Q: Here is the target, a [ribosomal protein bS18]-alanine N-acetyltransferase from candidate division Zixibacteria: MCPEVEHITIERMGENDLEEVARLERLCFSDPWSKKSFEEELKHRFSIPLVVKCNTRVIGYVCLWHLYDQMEIANFAISPEHRGKGIGKMMMERVLLEAKKRGCSSVMLSVRESNLSALSLYAKSGFIEVERRKNYYRHPTEDAIIMMRNL

And here is the starting minibinder, 93 residues long: FESSEEYEFPFSDPNSFRDLFRHARAALEELLQGDNTDRRFRLRSKELGVEIEFSRFGDDITVEMSSDDDDDEDAEDLLEFLEMLLERRRHAQ

This is the structural model for those sequences.
């Protein structure tokens, strides 16, 4: 557990982060992305993969996709033992900064309707529900809530 | 394969990758939400020299693209984005 927020940094995800990121992904999600999926995030021009570190240890990450005037949060997680400490809010502030820097008009995401903690974080960050999509997620099957924030 | 739906821009060729992306993403999202009926959609941009075909066979969705210019970075980025969207939506959180 990171003792203080001032020792937390957000930086570009690199190859040396991939094992920790993949491990956190498997810990956080029932239908996780593969390590290869995160490797691909490092290669594409539209992808902005970021990690949150406490000293040198990865405690969270976000994968952003940017094309044209819209940014999407494609994946986002905070290590369970570091939740509830304002780190999610810090990450959302960085996402909005990245979107504004690139001239985006909005940021969007999808989230399982059962993920109440993520829904709360996104709502407090100014996102609003704009759509629901039935049976969008698998393993287990679940509806998605689509959220958006105008910039 | 005997039956398919074909989708083309009804008003004009998109003349920018922004517009092509918007329509391609919408088509893919519709396939992801639809039933398992076998389907095929084609989007063509004569102006950009790009054609995209989306196919659904049961649970399998594929995206294929042809471009007049092999070195078109915008077309390559679009295809890569659509393929990642397809892969990640089927496994997304």
């Amino acid at each position: 557990m990171c003792p203080e927020v001032e020792h937390i940094t957000i930086e570009r995800m690199g190859e040396n982060d991939l094992e920790e990121v993949a491990r956190l992904e498997r810990l956080c999600f029932s239908d996780p992305w593969s390590k290869k999926s995160f490797e691909e995030e490092l290669k594409h021009r539209f992808s902005i993969p970021l990690v949150v570190k406490c000293n040198t240890r990865v405690i969270g990450y976000v994968c952003l996709w940017h094309l044209y005037d819209q940014m999407e949060i494609a994946n986002f997680a905070i290590s369970p033992e570091h939740r509830g400490k304002g780190i999610g809010k810090m990450m959302m502030e960085r996402v909005l900064l990245e979107a504004k820097k690139r001239g985006c008009s909005s940021v969007m995401l999808s989230v399982r309707e059962s993920n109440l903690s993520a829904l709360s974080l996104y709502a407090k960050s100014g996102f609003i529900e704009v759509e629901r999509r039935k049976n969008y997620y698998r393993h287990p099957t679940e509806d998605a809530i689509i959220m958006m924030r105008n910039l | 394969f005997e039956s398919s739906e074909e989708y083309e821009f009804p008003f004009s060729d998109p003349n920018s990758f922004r517009d092509l992306f918007r329509h391609a993403r919408a088509a893919l999202e519709e396939l992801l939400q639809g039933d398992n009926t076998d389907r095929r959609f084609r989007l063509r941009s004569k102006e950009l020299g790009v054609e995209i075909e989306f196919s659904r066979f049961g649970d399998d969705i594929t995206v294929e693209m042809s471009s007049d210019d092999d070195d078109d970075e915008d077309a390559e980025d679009l295809l890569e984005f659509l393929e990642m969207l397809l892969e990640r939506r089927r496994h997304a959180q």

Where do they meet?

A: The binder's first helix lays Phe17 and Phe21 against target Tyr68, while its Arg18 and Arg25 pair with target Asp69 and Glu72. Its second helix sets Phe81 and Met84 against target Phe46 and Trp65, and its tail reaches target Asp31. Every structure and binding outcome here is computed, and none is measured.

Q: Taking that as the parent sequence, is binding impaired by D77W with M84W?

A: Yes, severely, in the prediction. In the parent's second helix, Asp77 forms a salt bridge with target Arg45, and Met84 fits against target His44, Phe46 and Trp65. The mutant cannot be placed reliably on the target. The tryptophans may be too bulky, though neither is tested alone.

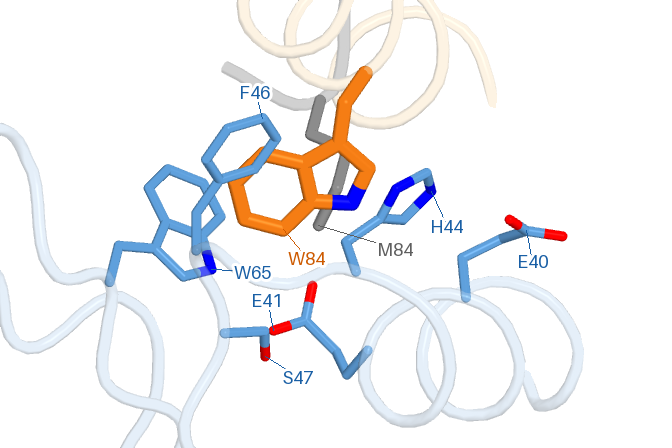
M84W, with the old side chain in gray, the new in orange, and target residues including His44, Phe46 and Trp65 in blue. Dashes in these pictures mark polar contacts in a single prediction; the text counts only contacts that most of the models share.

Q: What consequence do R18Q and R25K have for binding?

A: Essentially none is predicted. In the first helix, Gln18 replaces the salt bridge to target Asp69 with a hydrogen bond, while Lys25 still pairs with target Glu72. Similar polar contacts may suffice. Without a gain, the parent sequence stays as it is.

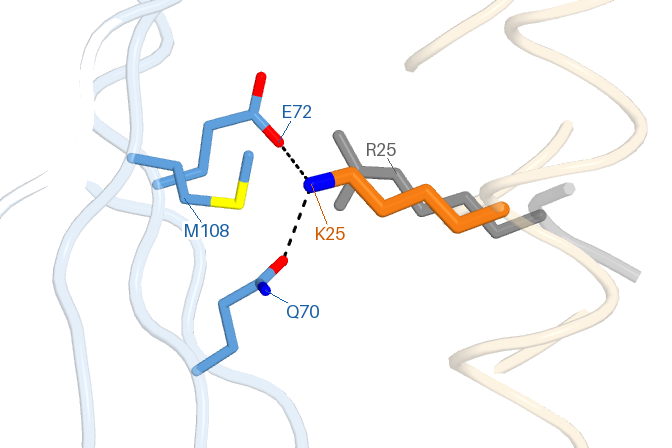
R25K beside target Gln70, Glu72 and Met108.

Q: Does the D77V, R89Q mutant show enhanced affinity over the parent sequence?

A: No, predicted affinity is comparable. Binder Val77 trades a salt bridge for packing against target Arg45 and Phe46, and tail residue 89 loses target Glu72 and Tyr136. The binder shifts, and its Glu76 and Glu80 pair with target Arg45, perhaps compensating.

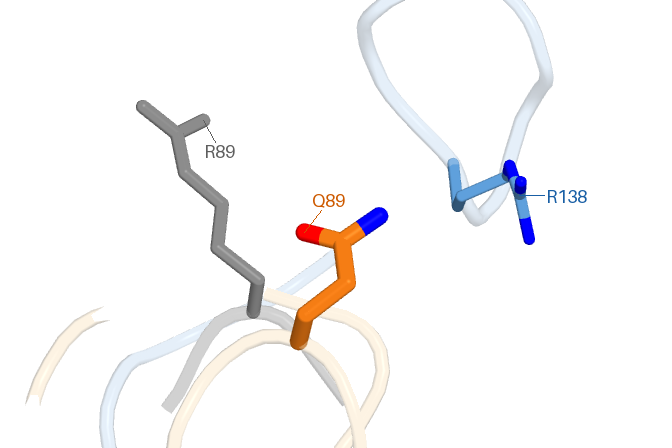
R89Q near target Arg138, with the old binder laid onto the new pose.

Q: Does the R25Y, R89L mutant lose affinity?

A: Yes, the predicted loss is large. Both binder arginines form salt bridges with target Glu72, and with both replaced, no dependable binding arrangement emerges. Leaving that acid without a positive partner is a plausible cause.

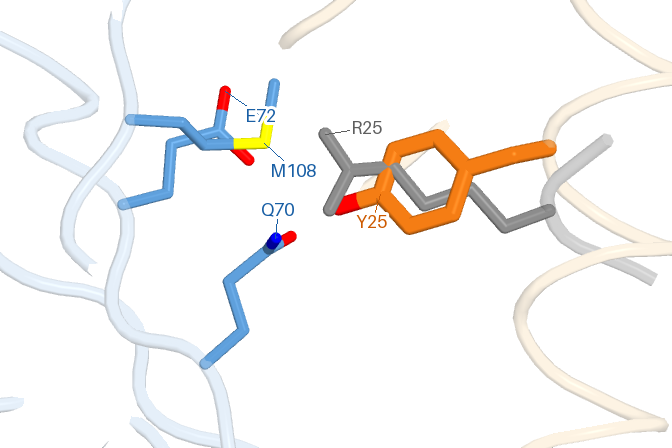
R25Y laid onto the earlier pose, near target Gln70, Glu72 and Met108.

Q: Is the effect of E80D with R88Q positive, negative, or null?

A: About null, as modelled. In the second helix, the shorter Asp80 still touches target His44 but loses the hydrogen bond. Binder Gln88 gives up salt bridges to target Glu40 and Glu41, yet hydrogen-bonds to the latter and stays against target Trp33 and Ser37. Those bridges seem dispensable here.

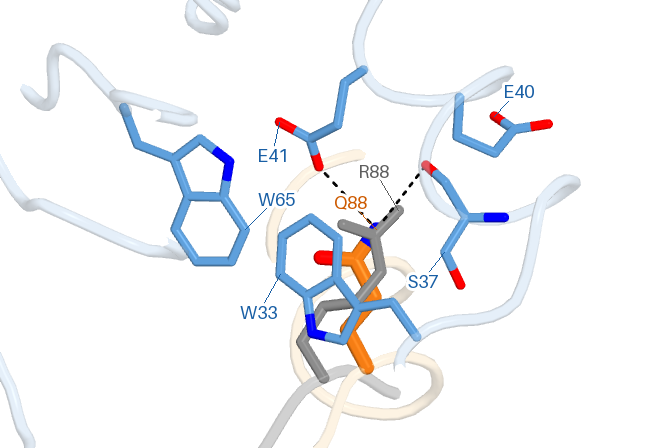
R88Q among target Trp33, Ser37, Glu40 and Glu41.

Q: Is binding impaired by R25H with E80A?

A: No, it's predicted to be preserved. Binder His25 only grazes target Glu72, and Ala80 meets target His44 without a hydrogen bond. Binder Arg89 remains available to that glutamate, which may make the lost salt bridge tolerable.

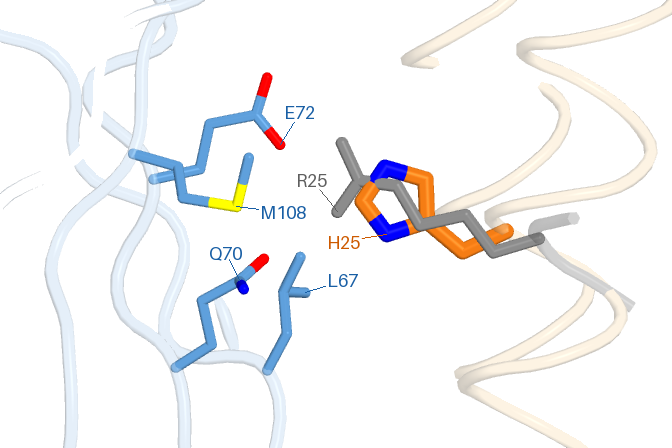
R25H near target Leu67, Gln70 and Glu72.

Q: What do E80Y and L85I do to binding?

A: Computed binding is about unchanged. Binder Tyr80 exchanges a hydrogen bond to target His44 for packing that extends to Phe46. Binder Ile85, like the leucine before it, only skims target Trp65.

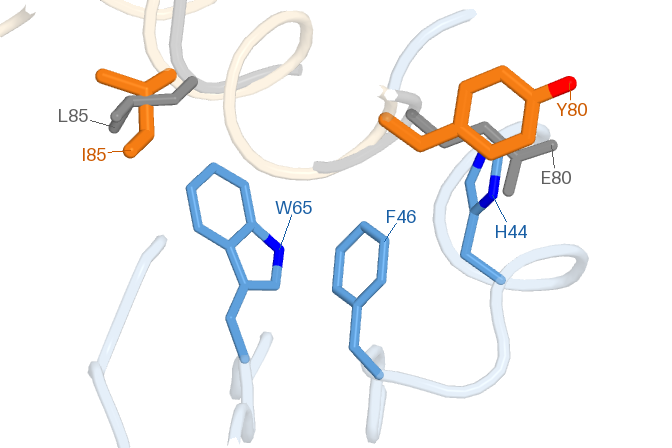
E80Y and L85I with target His44, Phe46 and Trp65.

Q: Does pairing R25K with L85I enhance affinity?

A: No, it's expected to be comparable. Binder Lys25 keeps the salt bridge to target Glu72 and swaps contact with Met108 for a hydrogen bond to Gln70. Binder Ile85 now rests against target Trp65, without evident benefit.

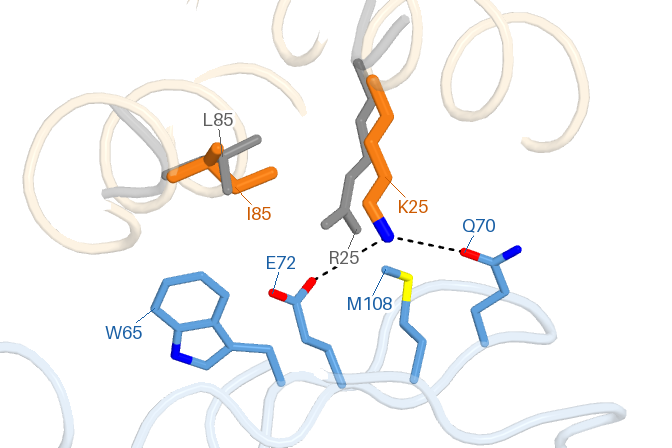
R25K and L85I with target Trp65, Gln70, Glu72 and Met108.

Q: Does the R88Y, Q93H mutant lose affinity?

A: No, predicted affinity is preserved. Of the arginine's contacts, binder Tyr88 retains only packing against target Ser37. At the tail's tip, His93 stays on target Phe29, losing the hydrogen bond to target Asp31 but making one from its backbone to target Tyr122.

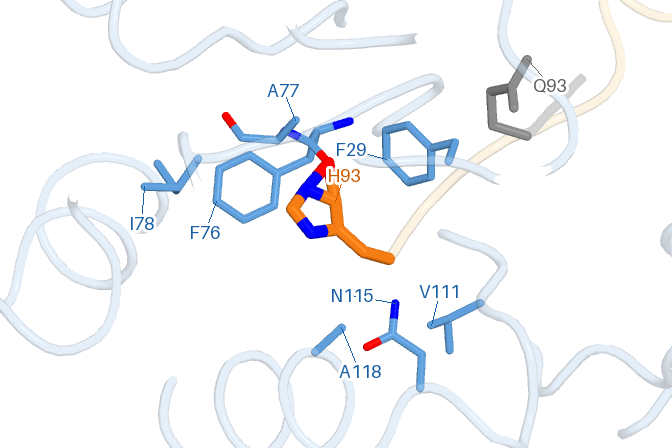
Q93H near target Phe29, Phe76 and Val111, with the old binder laid onto the new pose.

Q: Is the effect of R90G with H91K positive, negative, or null?

A: Positive, by prediction. In the tail, His91 hydrogen-bonds to target Asp31, whereas Lys91 forms a salt bridge with it and adds hydrogen bonds involving target Pro32 and Trp33. Binder position 90 makes little contact either way, but binder Gln93 gains target Glu25, Trp33 and Ala74. Glycine's flexibility and lysine's charge may together seat the tail better. Both mutations enter the parent sequence.

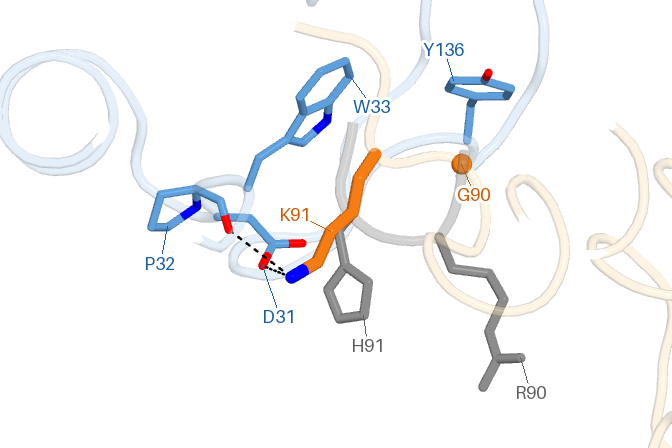
H91K and R90G with target Asp31, Pro32, Trp33 and Tyr136.

Q: Is binding of this new parent impaired by R25K with A92K?

A: Not at all; it's predicted to be enhanced. Binder Ala92 hardly reaches the target, while Lys92 lies along target Trp65 and Ala74 and pairs with Glu72. Binder Lys25 keeps its own bridge to that acid and adds contact with target Leu67. A long, positive side chain seems to suit position 92, although neither mutation is isolated. Both are carried forward.

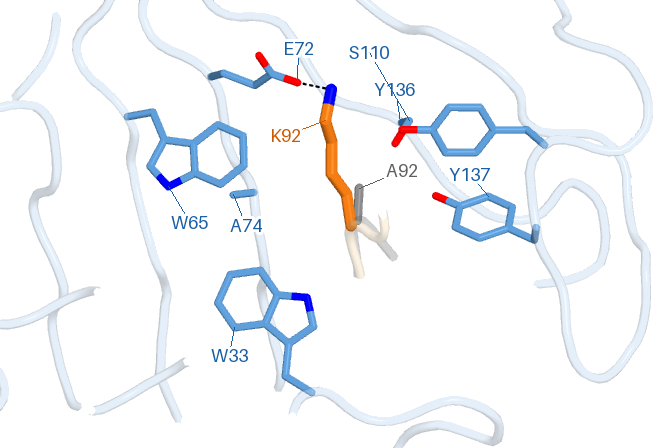
A92K among target Trp33, Trp65, Glu72 and Ala74.

Q: What consequence do P14E and R18Y have?

A: Predicted binding becomes much weaker. Binder Tyr18 stays against target Tyr68 and Asp69, but a hydrogen bond replaces the salt bridge. Loop position 14 has no lasting target contact either way. Since glutamine at 18 is tolerated in the earlier parent, the contacts don't explain so large a drop.

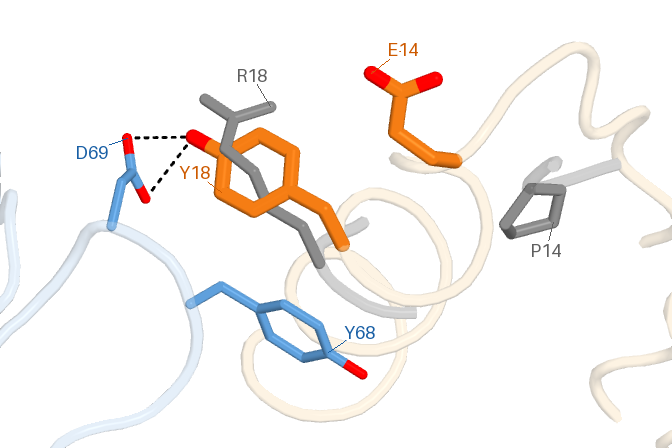
R18Y and P14E with target Tyr68 and Asp69.

Q: Does the E29W, E87W mutant show enhanced affinity?

A: No, it's sharply diminished in the prediction. Binder Trp29 leans on target Arg133, which the glutamate only brushes. Binder Trp87 loses a salt bridge to target Lys36 and meets Trp33 and Ser37 instead. The binder shifts, so the large rings may gain contact at the expense of overall fit.

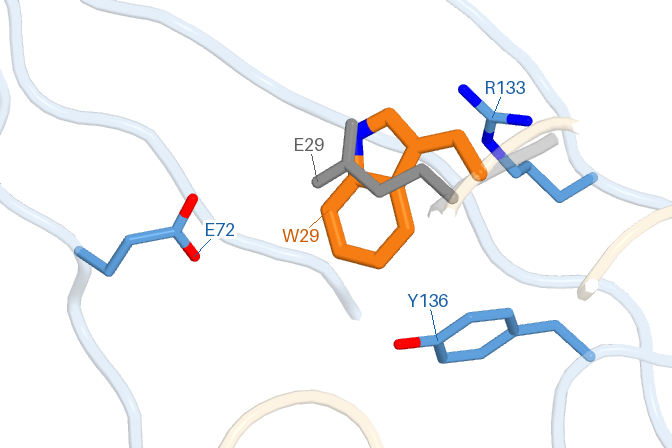
E29W near target Glu72, Arg133 and Tyr136, with the old binder laid onto the new pose.

Q: Does the E80Y, R89K mutant lose affinity?

A: Yes, a great deal, as computed. Binder Tyr80 loses the hydrogen bond to target His44. Binder Lys89 reaches target Glu72 and Tyr136, whereas the arginine sits near the like charge of target Arg138. That looks favorable, and Tyr80 is tolerated earlier, so these contacts leave the result unexplained. Losses elsewhere, including binder Glu87's bridge to target Lys36, may contribute.

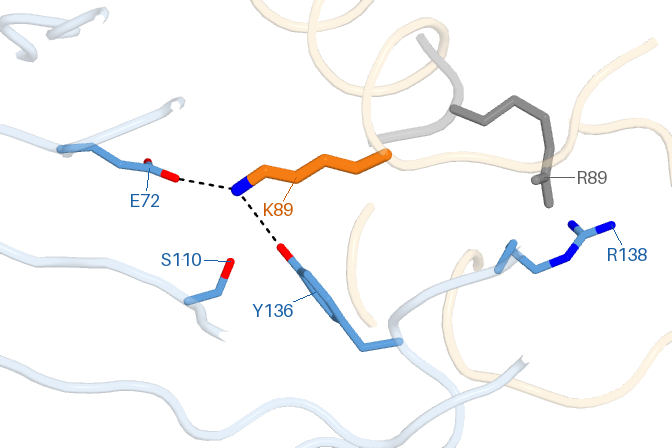
R89K with target Glu72, Tyr136 and Arg138.

Q: Is the effect of R22K with F81L positive, negative, or null?

A: Negative, in the prediction. Binder Phe81 sits against target Phe46, Trp65 and Leu67; leucine keeps Phe46 and picks up Tyr68 but loses the others. Position 22, in the first helix, goes from no stable contact to grazing target Asp69. Leucine may fill the hydrophobic patch less well than a ring.

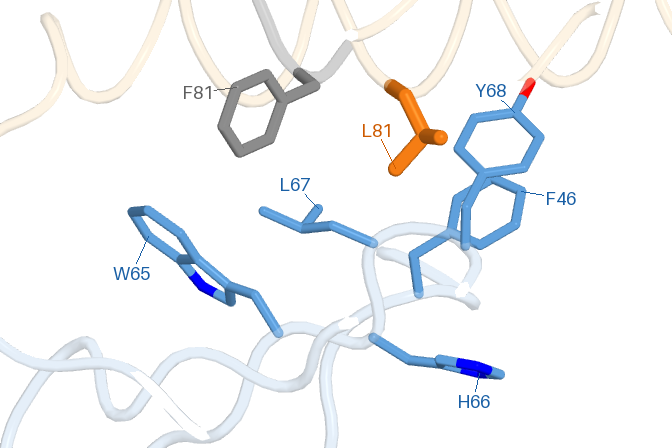
F81L among target Phe46, Trp65, Leu67 and Tyr68.

Q: Is binding impaired when F81L comes with P14E instead?

A: Yes, modelled binding is impaired. Binder Leu81 again misses target Trp65 and Leu67, while binder Glu14 finds no steady partner. The repeated pattern suggests the ring matters, though F81L never appears alone.

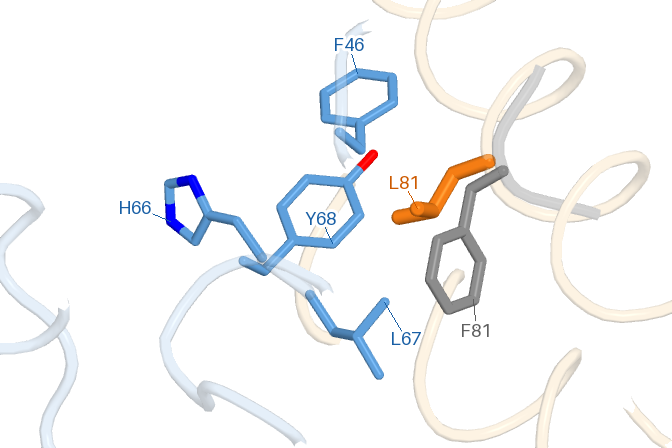
F81L near target Phe46, Leu67 and Tyr68, with the old binder laid onto the new pose.

Q: What happens to binding with N15E and F17Y?

A: It's predicted to weaken. Binder Tyr17 rests on target Tyr68 as phenylalanine does, and loop position 15 makes no persistent contact before or after. The cost may be indirect, since binder Arg18 loses its salt bridge to target Asp69, and binder Lys25 leaves target Leu67.

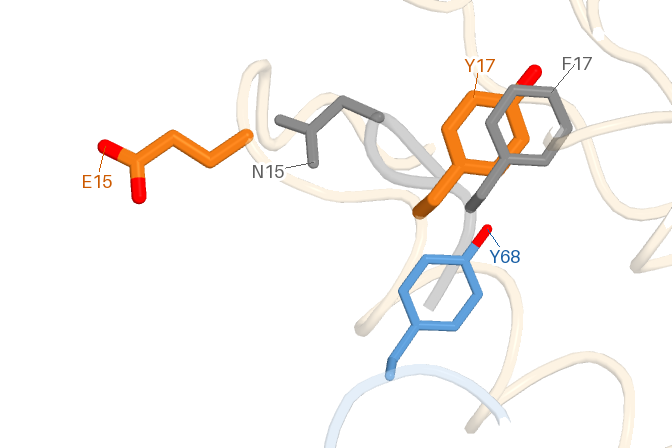
F17Y and N15E with target Tyr68.

Q: Does the E73D, R88N mutant show enhanced affinity over the parent sequence?

A: No, expected affinity is diminished. Binder Asp73 exchanges a backbone hydrogen bond to target Arg45 for a salt bridge. Binder Asn88 still meets target Trp33 and Ser37 but loses Glu40 and Glu41, and the binder moves. Glutamine and tyrosine at 88 are tolerated in the earlier parent, so lost charge alone is an incomplete explanation.

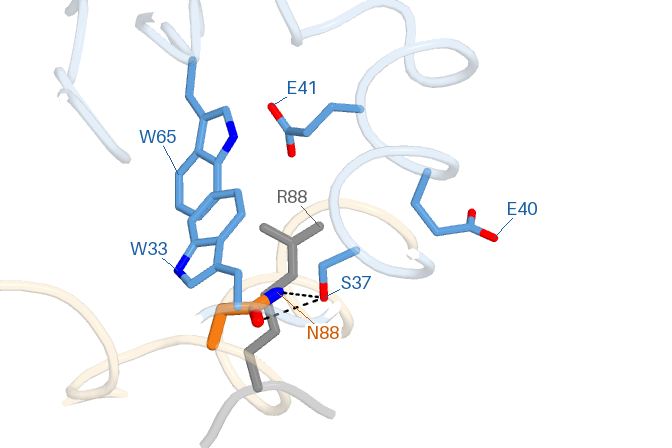
R88N among target Trp33, Ser37, Glu40 and Glu41.

Q: Which design comes out best overall?

A: The one carrying R25K, R90G, H91K and A92K, which has a confidently modelled interface and is predicted to bind far better than the start: FESSEEYEFPFSDPNSFRDLFRHAKAALEELLQGDNTDRRFRLRSKELGVEIEFSRFGDDITVEMSSDDDDDEDAEDLLEFLEMLLERRGKKQ

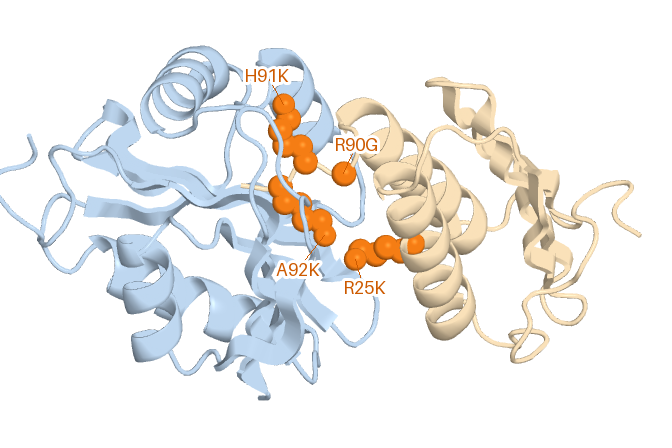
The whole final complex, with the target pale blue, the binder pale orange, and side chains that differ from the start as orange spheres.

Q: So what does this target want from a binder?

A: The predictions favor a hydrophobic center bordered by complementary charges. Binder Phe17 and Phe21 cover target Tyr68, while binder Phe81 and Met84 cover target Phe46 and Trp65. Around them, binder Arg18 and Lys25 meet target Asp69 and Glu72, and acids on the second helix face target Arg45.

They also favor a closely engaged tail, with glycine at 90, lysines at 91 and 92 reaching target Asp31 and Glu72, and Gln93 hydrogen-bonding to the target's backbone.

They disfavor paired tryptophans at binder positions 77 and 84 or 29 and 87, removing the positive charges at 25 and 89 together, and the mutants containing Leu81, Tyr17 or Tyr18, though each of those includes another mutation. Binder positions 80 and 88 accept several side chains in the starting design, but mutants changing them fare worse in the improved one, so tolerance is worth rechecking whenever the parent sequence changes.